Side-chain changes in a minibinder against a CheW-like protein

A proline in a loop of the target, flanked by valine and leucine, offers a binder a rigid, nonpolar ring to lean on. The target is a CheW-like domain-containing protein from Verrucomicrobiota, and the binder is a helical miniprotein of 93 residues. All structures and changes in binding described here are computed, and none has been measured.

Target sequence: MENTTQLCTFELDGLLFGMDVLFIQEVIRCPNLAPVPLAPSTIEGLLNLRGQILTAIDLRVRLGLEERDAESSSPMLIIARAKTGESAFVVDSVGEVIEVSADTFEPAPSNVPEDIGEFLKGVHKLEHRLLHVLDADSTASFLSHDLQV

Starting binder: SREEKIEKFKKELEDLLKKVPKEFKQILLQSFQIGYAAGVSPKELAESIVKEFPEYLDDELGKEFVKTVDKLADIFDDRLEQYKLLLRVIKNN

Backbone model:
Amino acid sequence: MENTTQLCTFELDGLLFGMDVLFIQEVIRCPNLAPVPLAPSTIEGLLNLRGQILTAIDLRVRLGLEERDAESSSPMLIIARAKTGESAFVVDSVGEVIEVSADTFEPAPSNVPEDIGEFLKGVHKLEHRLLHVLDADSTASFLSHDLQV
Amino acid sequence: SREEKIEKFKKELEDLLKKVPKEFKQILLQSFQIGYAAGVSPKELAESIVKEFPEYLDDELGKEFVKTVDKLADIFDDRLEQYKLLLRVIKNN
């Protein structure tokens, strides 16, 4: 039995990321989002997806990356099932689903910026790129645990 | 008493929530959860919500909403307790 995982790949600021497809419900083009009053910049807005209101998290901001150019970008939403419920992640583009082996999985290298590394499960070294594996639960979680009602 | 104030607040907010669509209740839930994390008081956030969503909260209903949310400061000094009560009522309705 081969020990492999399927990752949905996506890009943020030229960097390659992946998330376990088991957490992903769907991928859509980012629609117009309703603003959230007084929200931090990490929150891009709200969307109504088939009668459910979801929070869209700006992953560039979440990971401390440069903000995207609103004029020239066409971002996508990754709809994910996290422990906090369904969330949407705003990404620059979505790539292919790839199958990766546990043999190439490594802990995040020390030279990965702390703002990114905080949310990584680890990395895979691909032929010409580093694939950053995001933890969906920690990435989606920005609410205070004190407020769990 | 505090319990009387809590019951009055719950009834007033429940009555107000009956006047808005279900999707707005979810917008309120998400907005207040985010507002607590951002360090915003319930009153400040309610005032901003009224400005942002005139299609759900007209002038009269918006004034009523802010006044009702402001009563949380009369009930609890602790902002966490204010948000807990507020979110519980919204979530249950």
């Amino acid at each position: 039995m081969e020990n492999t995982t399927q990752l949905c790949t996506f890009e943020l600021d030229g960097l390659l990321f992946g998330m376990d497809v088991l957490f992903i419900q769907e991928v859509i083009r980012c629609p117009n989002l309703a603003p959230v009053p007084l929200a931090p910049s990490t929150i891009e807005g709200l969307l109504n997806l088939r009668g459910q209101i979801l929070t869209a998290i700006d992953l560039r901001v979440r990971l401390g990356l440069e903000e995207r150019d609103a004029e020239s970008s066409s971002p996508m939403l990754i709809i994910a099932r996290a422990k906090t419920g369904e969330s949407a992640f705003v990404v620059d583009s979505v790539g292919e689903v790839i199958e990766v082996s546990a043999d190439t999985f490594e802990p995040a290298p020390s030279n990965v910026p702390e703002d990114i590394g905080e949310f990584l499960k680890g990395v895979h070294k691909l032929e010409h790129r580093l694939l950053h594996v995001l933890d969906a639960d920690s990435t989606a979680s920005f609410l205070s645990h004190d407020l769990q009602v | 008493s505090r319990e009387e104030k809590i019951e009055k607040f719950k009834k007033e907010l429940e009555d107000l929530l009956k006047k808005v669509p279900k999707e707005f209740k979810q917008i309120l839930l998400q907005s207040f959860q985010i507002g607590y994390a951002a360090g915003v008081s319930p009153k400040e956030l309610a005032e901003s919500i009224v400005k942002e969503f005139p299609e759900y909260l007209d002038d009269e209903l918006g004034k009523e909403f802010v006044k009702t949310v402001d009563k949380l400061a009369d009930i609890f000094d602790d902002r966490l307790e204010q948000y807990k009560l507020l979110l519980r009522v919204i979530k249950n309705n």

That proline is target Pro37, and binder helix 3 lies against it and neighboring Leu38. Helix 2 runs from the target's strand residues Leu46, Ile53 and Thr55 to Leu143 and Ser144 in its C-terminal tail. Helix 5 meets the tail at Asp146 and Leu147. Each candidate is made from the running best, initially the starting binder, and compared with it.

The first candidate combines Ile34Met and Leu87Val, and predicted binding is far weaker. In the starting binder, Ile34 nestles among target Val36, Ala39 and Ile43, while Leu87 rests on target Leu147. The mutant cannot be placed reliably on the target, so its contacts are unknown. A longer methionine may fit poorly, or a shorter valine may lose reach. Neither is kept.

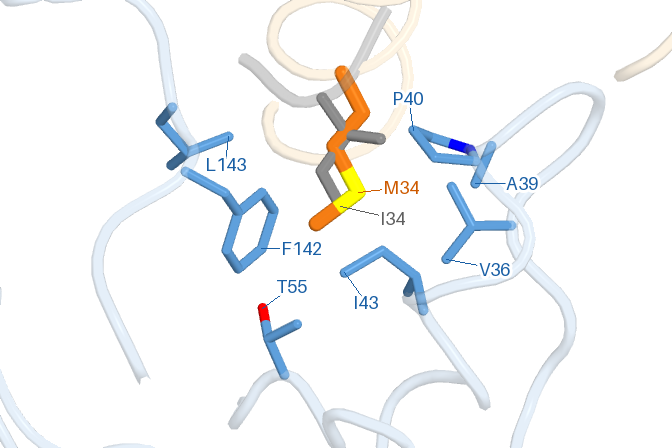
Ile34Met near target Val36, Ala39 and Ile43, with the old side chain in gray, the new one in orange and target residues in blue. Throughout, dashed lines are the polar contacts of just the one model drawn; the text follows the consensus of the predictions, so the two can differ.

Next comes Phe53Tyr, and the modelled interaction gets stronger. The phenylalanine, in a binder loop, lies against target Pro37. Tyrosine instead makes a hydrogen bond to the backbone of target Pro35, while binder Ile49 takes up contact with Pro37. A proline's backbone carbonyl is a natural partner for the added hydroxyl, which probably explains the gain. This becomes the running best.

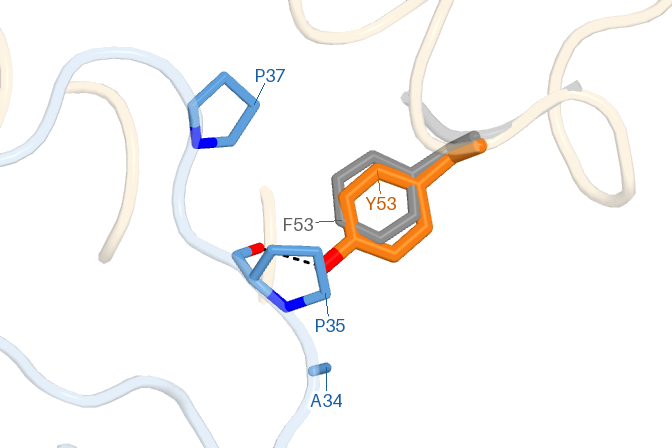
Phe53Tyr beside target Ala34, Pro35 and Pro37.

Gln33Lys with Leu80Lys is computed to be favorable. Binder position 33, in helix 2, touches target Leu143 before and after. In helix 5, Leu80 sits against target Asp146 and Leu147, whereas Lys80 forms a salt bridge with Asp146. Binder Gln30 loses its hydrogen bond to the backbone of target Ile53. Giving the aspartate a positive partner is a plausible source of the gain, though neither mutation is tested alone. Both lysines carry forward.

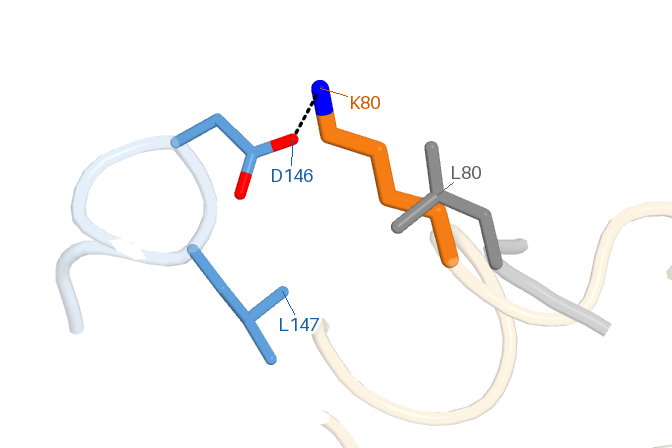
Leu80Lys with target Asp146 and Leu147.

Lys84Ile leaves predicted binding essentially unchanged. The helix 5 lysine only grazes target Asp146, Leu147 and Val149, and isoleucine settles onto Leu147. The extra nonpolar contact may be offset by losing a positive charge near the aspartate. The running best keeps Lys84.

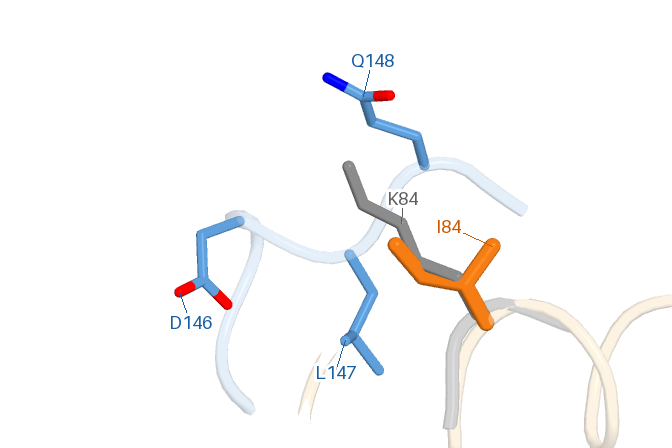
Lys84Ile near target Asp146, Leu147 and Gln148.

With Ile49Trp, the modelled interaction gets much weaker. Either side chain reaches target Pro37 from helix 3, but in the mutant binder Glu44 leaves target Leu38, and binder Gln26 loses its hydrogen bond to the backbone of target Ile53. The bulky indole may shift the binder's seating. Ile49 stays.

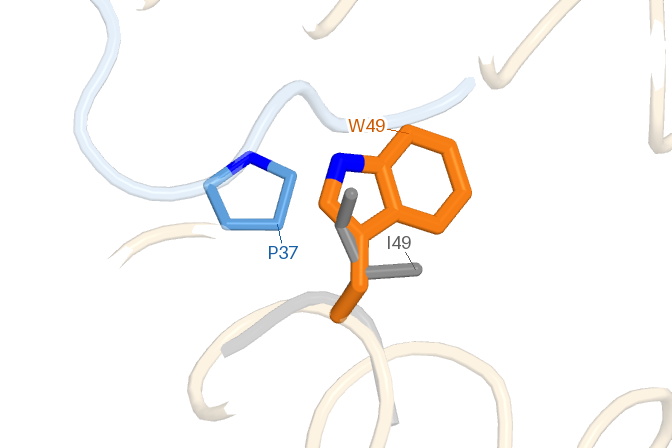
Ile49Trp next to target Pro37.

The candidate carrying Tyr36Lys and Leu87Ala scores below the running best. Binder Tyr36, in helix 2, covers target Ser144 and Leu147, while lysine merely brushes Gln148 and Val149. Alanine at binder position 87 keeps target Val149 but gives up Leu147. Binder Ala37 gains contact with target Asp146, but binder Gln26, Lys33 and Lys80 all lose contacts. Since both mutations uncover target Leu147, lost hydrophobic packing is a likely cause. The pair is dropped.

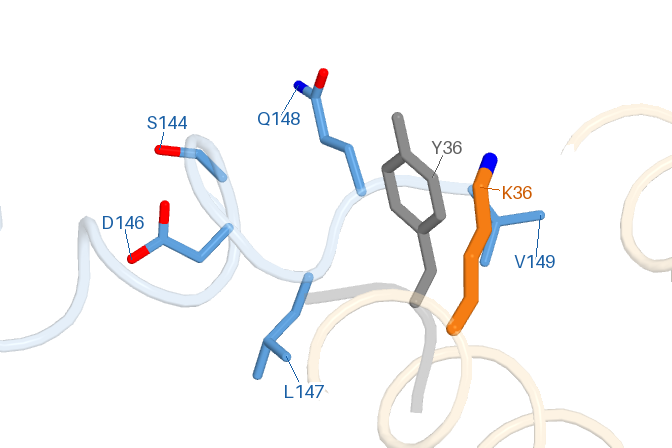
Tyr36Lys with target Ser144 and Asp146 through Val149.

Ser31Asn is computed to be unfavorable. This helix 2 serine sits just within reach of target Val36 and Leu46, and asparagine adds only a glancing approach to Pro37. Binder Glu23 gains contact with target Ile53, but binder Ile27, Lys33 and Ile49 come away from target Leu46, Leu143 and Pro37, respectively. There may be too little room for the larger amide, and serine is retained.

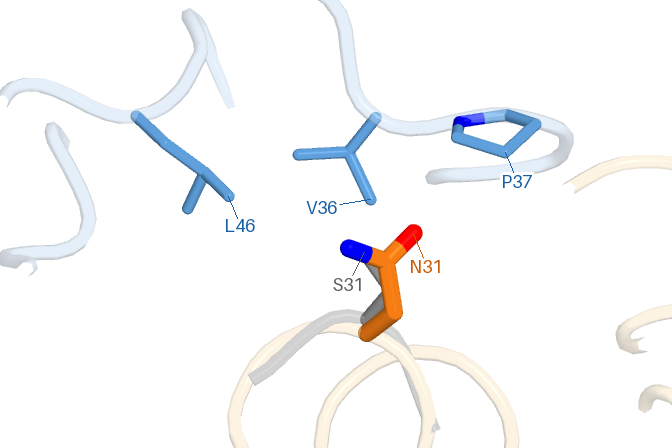
Ser31Asn near target Val36, Pro37 and Leu46.

Ile27Leu, also in helix 2, scores about level with the running best. Isoleucine presses on target Leu46, whereas leucine only skims Ala34, Leu46 and Ile53, and binder Lys33 slips off target Leu143. The looser contacts do not explain the unchanged result. Ile27 remains.

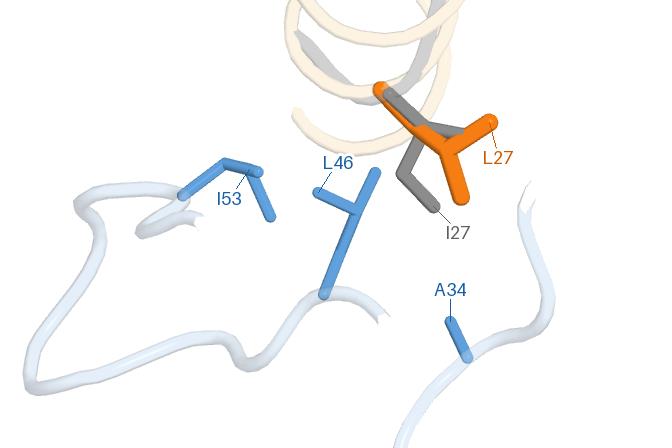
Ile27Leu among target Ala34, Leu46 and Ile53.

For Tyr53Gln, predicted binding is weaker. The hydrogen bond to the backbone of target Pro35 disappears, and glutamine hardly engages Pro35 or Pro37. Some contacts form elsewhere, but binder Ser48 and Glu52 lose packing against these prolines. Glutamine can donate a hydrogen bond too, so tyrosine's advantage probably lies in a rigid ring that holds its donor at the right distance. The tyrosine is kept.

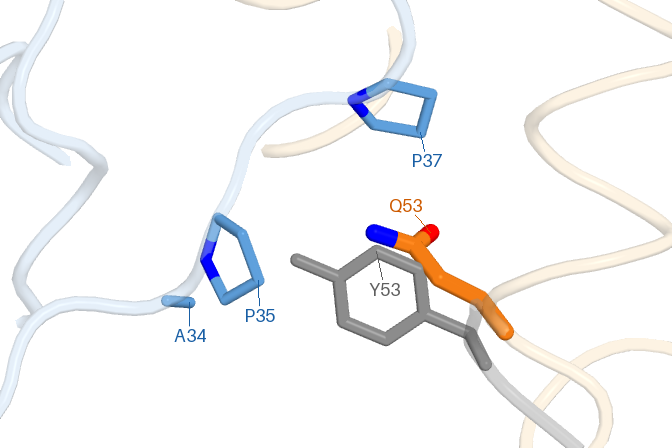
Tyr53Gln beside target Ala34, Pro35 and Pro37.

Together, Glu23Asp and Glu52Met score far below the running best. Binder position 23, in helix 2, still hydrogen bonds to target Asn48, and position 52, in helix 3, still lies across target Pro35 and Pro37. Binder Gln26 loses its bond to the backbone of target Ile53, but the contacts do not account for so large a drop, and either mutation could be responsible. Both glutamates stay.

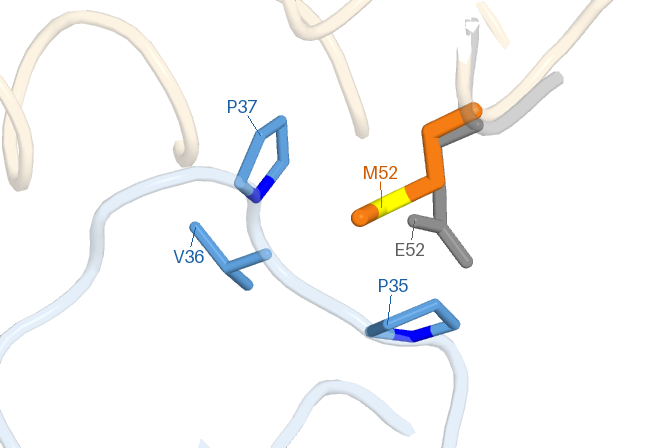
Glu52Met with target Pro35, Val36 and Pro37.

Ala37Ser is paired with Ser48Ala, and predicted binding is stronger. In helix 2, the new serine keeps alanine's contact with target Leu143 and adds hydrogen bonds to the backbone and side chain of target Ser144. In helix 3, Ala48 sits on target Pro37 and Leu38 as serine did, and its methyl group should suit that nonpolar surface. Binder Tyr36 and Lys80 gain contacts with target Asp146, while binder Gln26 loses its bond to the backbone of target Ile53. Either mutation may contribute, and both enter the running best.

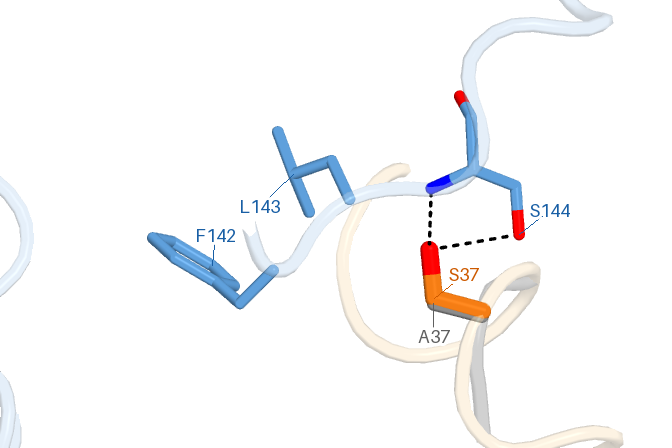
Ala37Ser near target Phe142, Leu143 and Ser144.

Arg88Ala with Lys91Ile is computed to be roughly neutral. Both lie in helix 5, near target Val149. Binder position 88 has little contact in either form. Ile91 still rests on the valine but cannot make lysine's hydrogen bond to its backbone, a bond that may be worth little at an exposed chain end. The running best is unchanged.

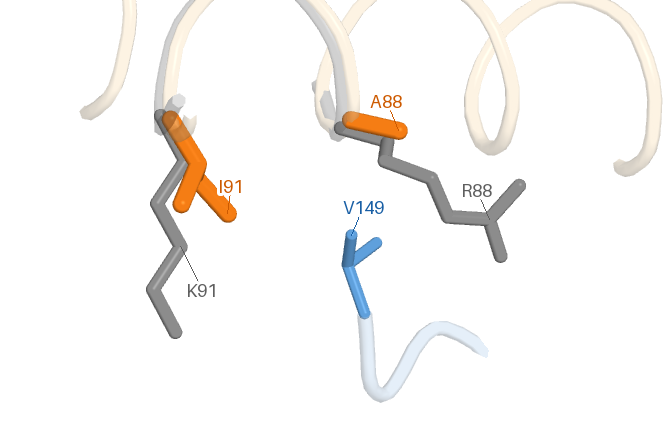
Arg88Ala and Lys91Ile around target Val149.

With Ser37Gly, the modelled interaction gets weaker. Glycine has no lasting contact with the target, giving up both the packing against Leu143 and the hydrogen bonds to Ser144, although binder Gln26 regains its bond to the backbone of target Ile53. This suggests that the serine's contacts matter, though glycine may also loosen the helix. Ser37 is retained.

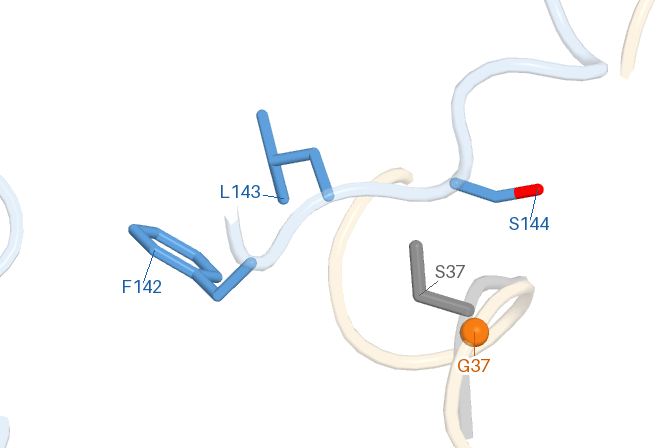
Ser37Gly near target Phe142, Leu143 and Ser144.

Combining Glu52Ile and Tyr53Phe makes predicted binding far weaker. Binder Ile52 keeps target Pro37 but loses Pro35, and phenylalanine lacks the hydroxyl that bonds to the Pro35 backbone. Binder Ile49 also parts from target Pro37. The earlier comparison of phenylalanine with tyrosine suggests that position 53 explains some of the loss. Neither mutation is adopted.

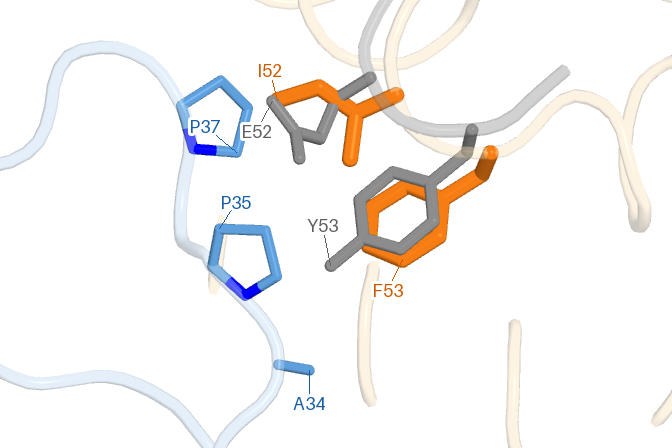
Glu52Ile and Tyr53Phe beside target Ala34, Pro35 and Pro37.

Glu52Ile with Tyr53Gln is computed to be strongly unfavorable. Here binder Ile52 touches both target Pro35 and Pro37, and binder Ile27 gains contact with target Ile53, but binder Gln53 loses the backbone hydrogen bond and finds no stable partner. Tyr53Gln alone costs less, which points to an added penalty from Glu52Ile. The contacts do not show why, though glutamate's charge may matter. This pair is also set aside.

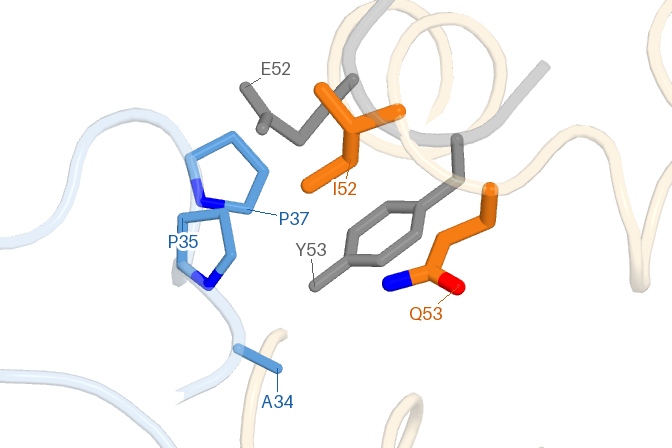
Glu52Ile and Tyr53Gln beside target Ala34, Pro35 and Pro37.

The best design overall carries Gln33Lys, Ala37Ser, Ser48Ala, Phe53Tyr and Leu80Lys. Its predicted binding is far stronger than that of the starting binder, and its interface is modelled with confidence.

Final binder: SREEKIEKFKKELEDLLKKVPKEFKQILLQSFKIGYSAGVSPKELAEAIVKEYPEYLDDELGKEFVKTVDKLADIFDDRKEQYKLLLRVIKNN

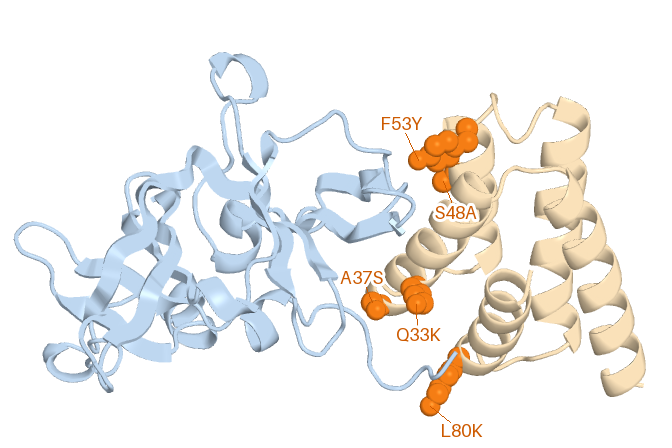
The whole final complex, with the target in pale blue, the binder in pale orange and side chains that differ from the start as orange spheres.

Against this target, the predictions favor nonpolar packing edged with well-placed polar groups. At the target's proline loop, they favor tyrosine at binder position 53 for bonding to the Pro35 backbone, with binder Leu45, Ala48 and Ile49 around target Pro37. They also favor keeping binder Glu52, although it is only ever replaced alongside another mutation. Along the target's tail, the preferred design offers a small hydroxyl at position 37 for target Ser144, a positive charge at 80 for target Asp146, and large side chains at 36 and 87 for target Leu147 and Val149. Binder Ile27, Gln30 and Ile34 cover the target's strands and the adjoining hydrophobic patch.

The predictions disfavor extra bulk at binder positions 31 and 49, glycine at 37, and phenylalanine or glutamine at 53, and they show no benefit from nonpolar replacements at 84, 88 and 91.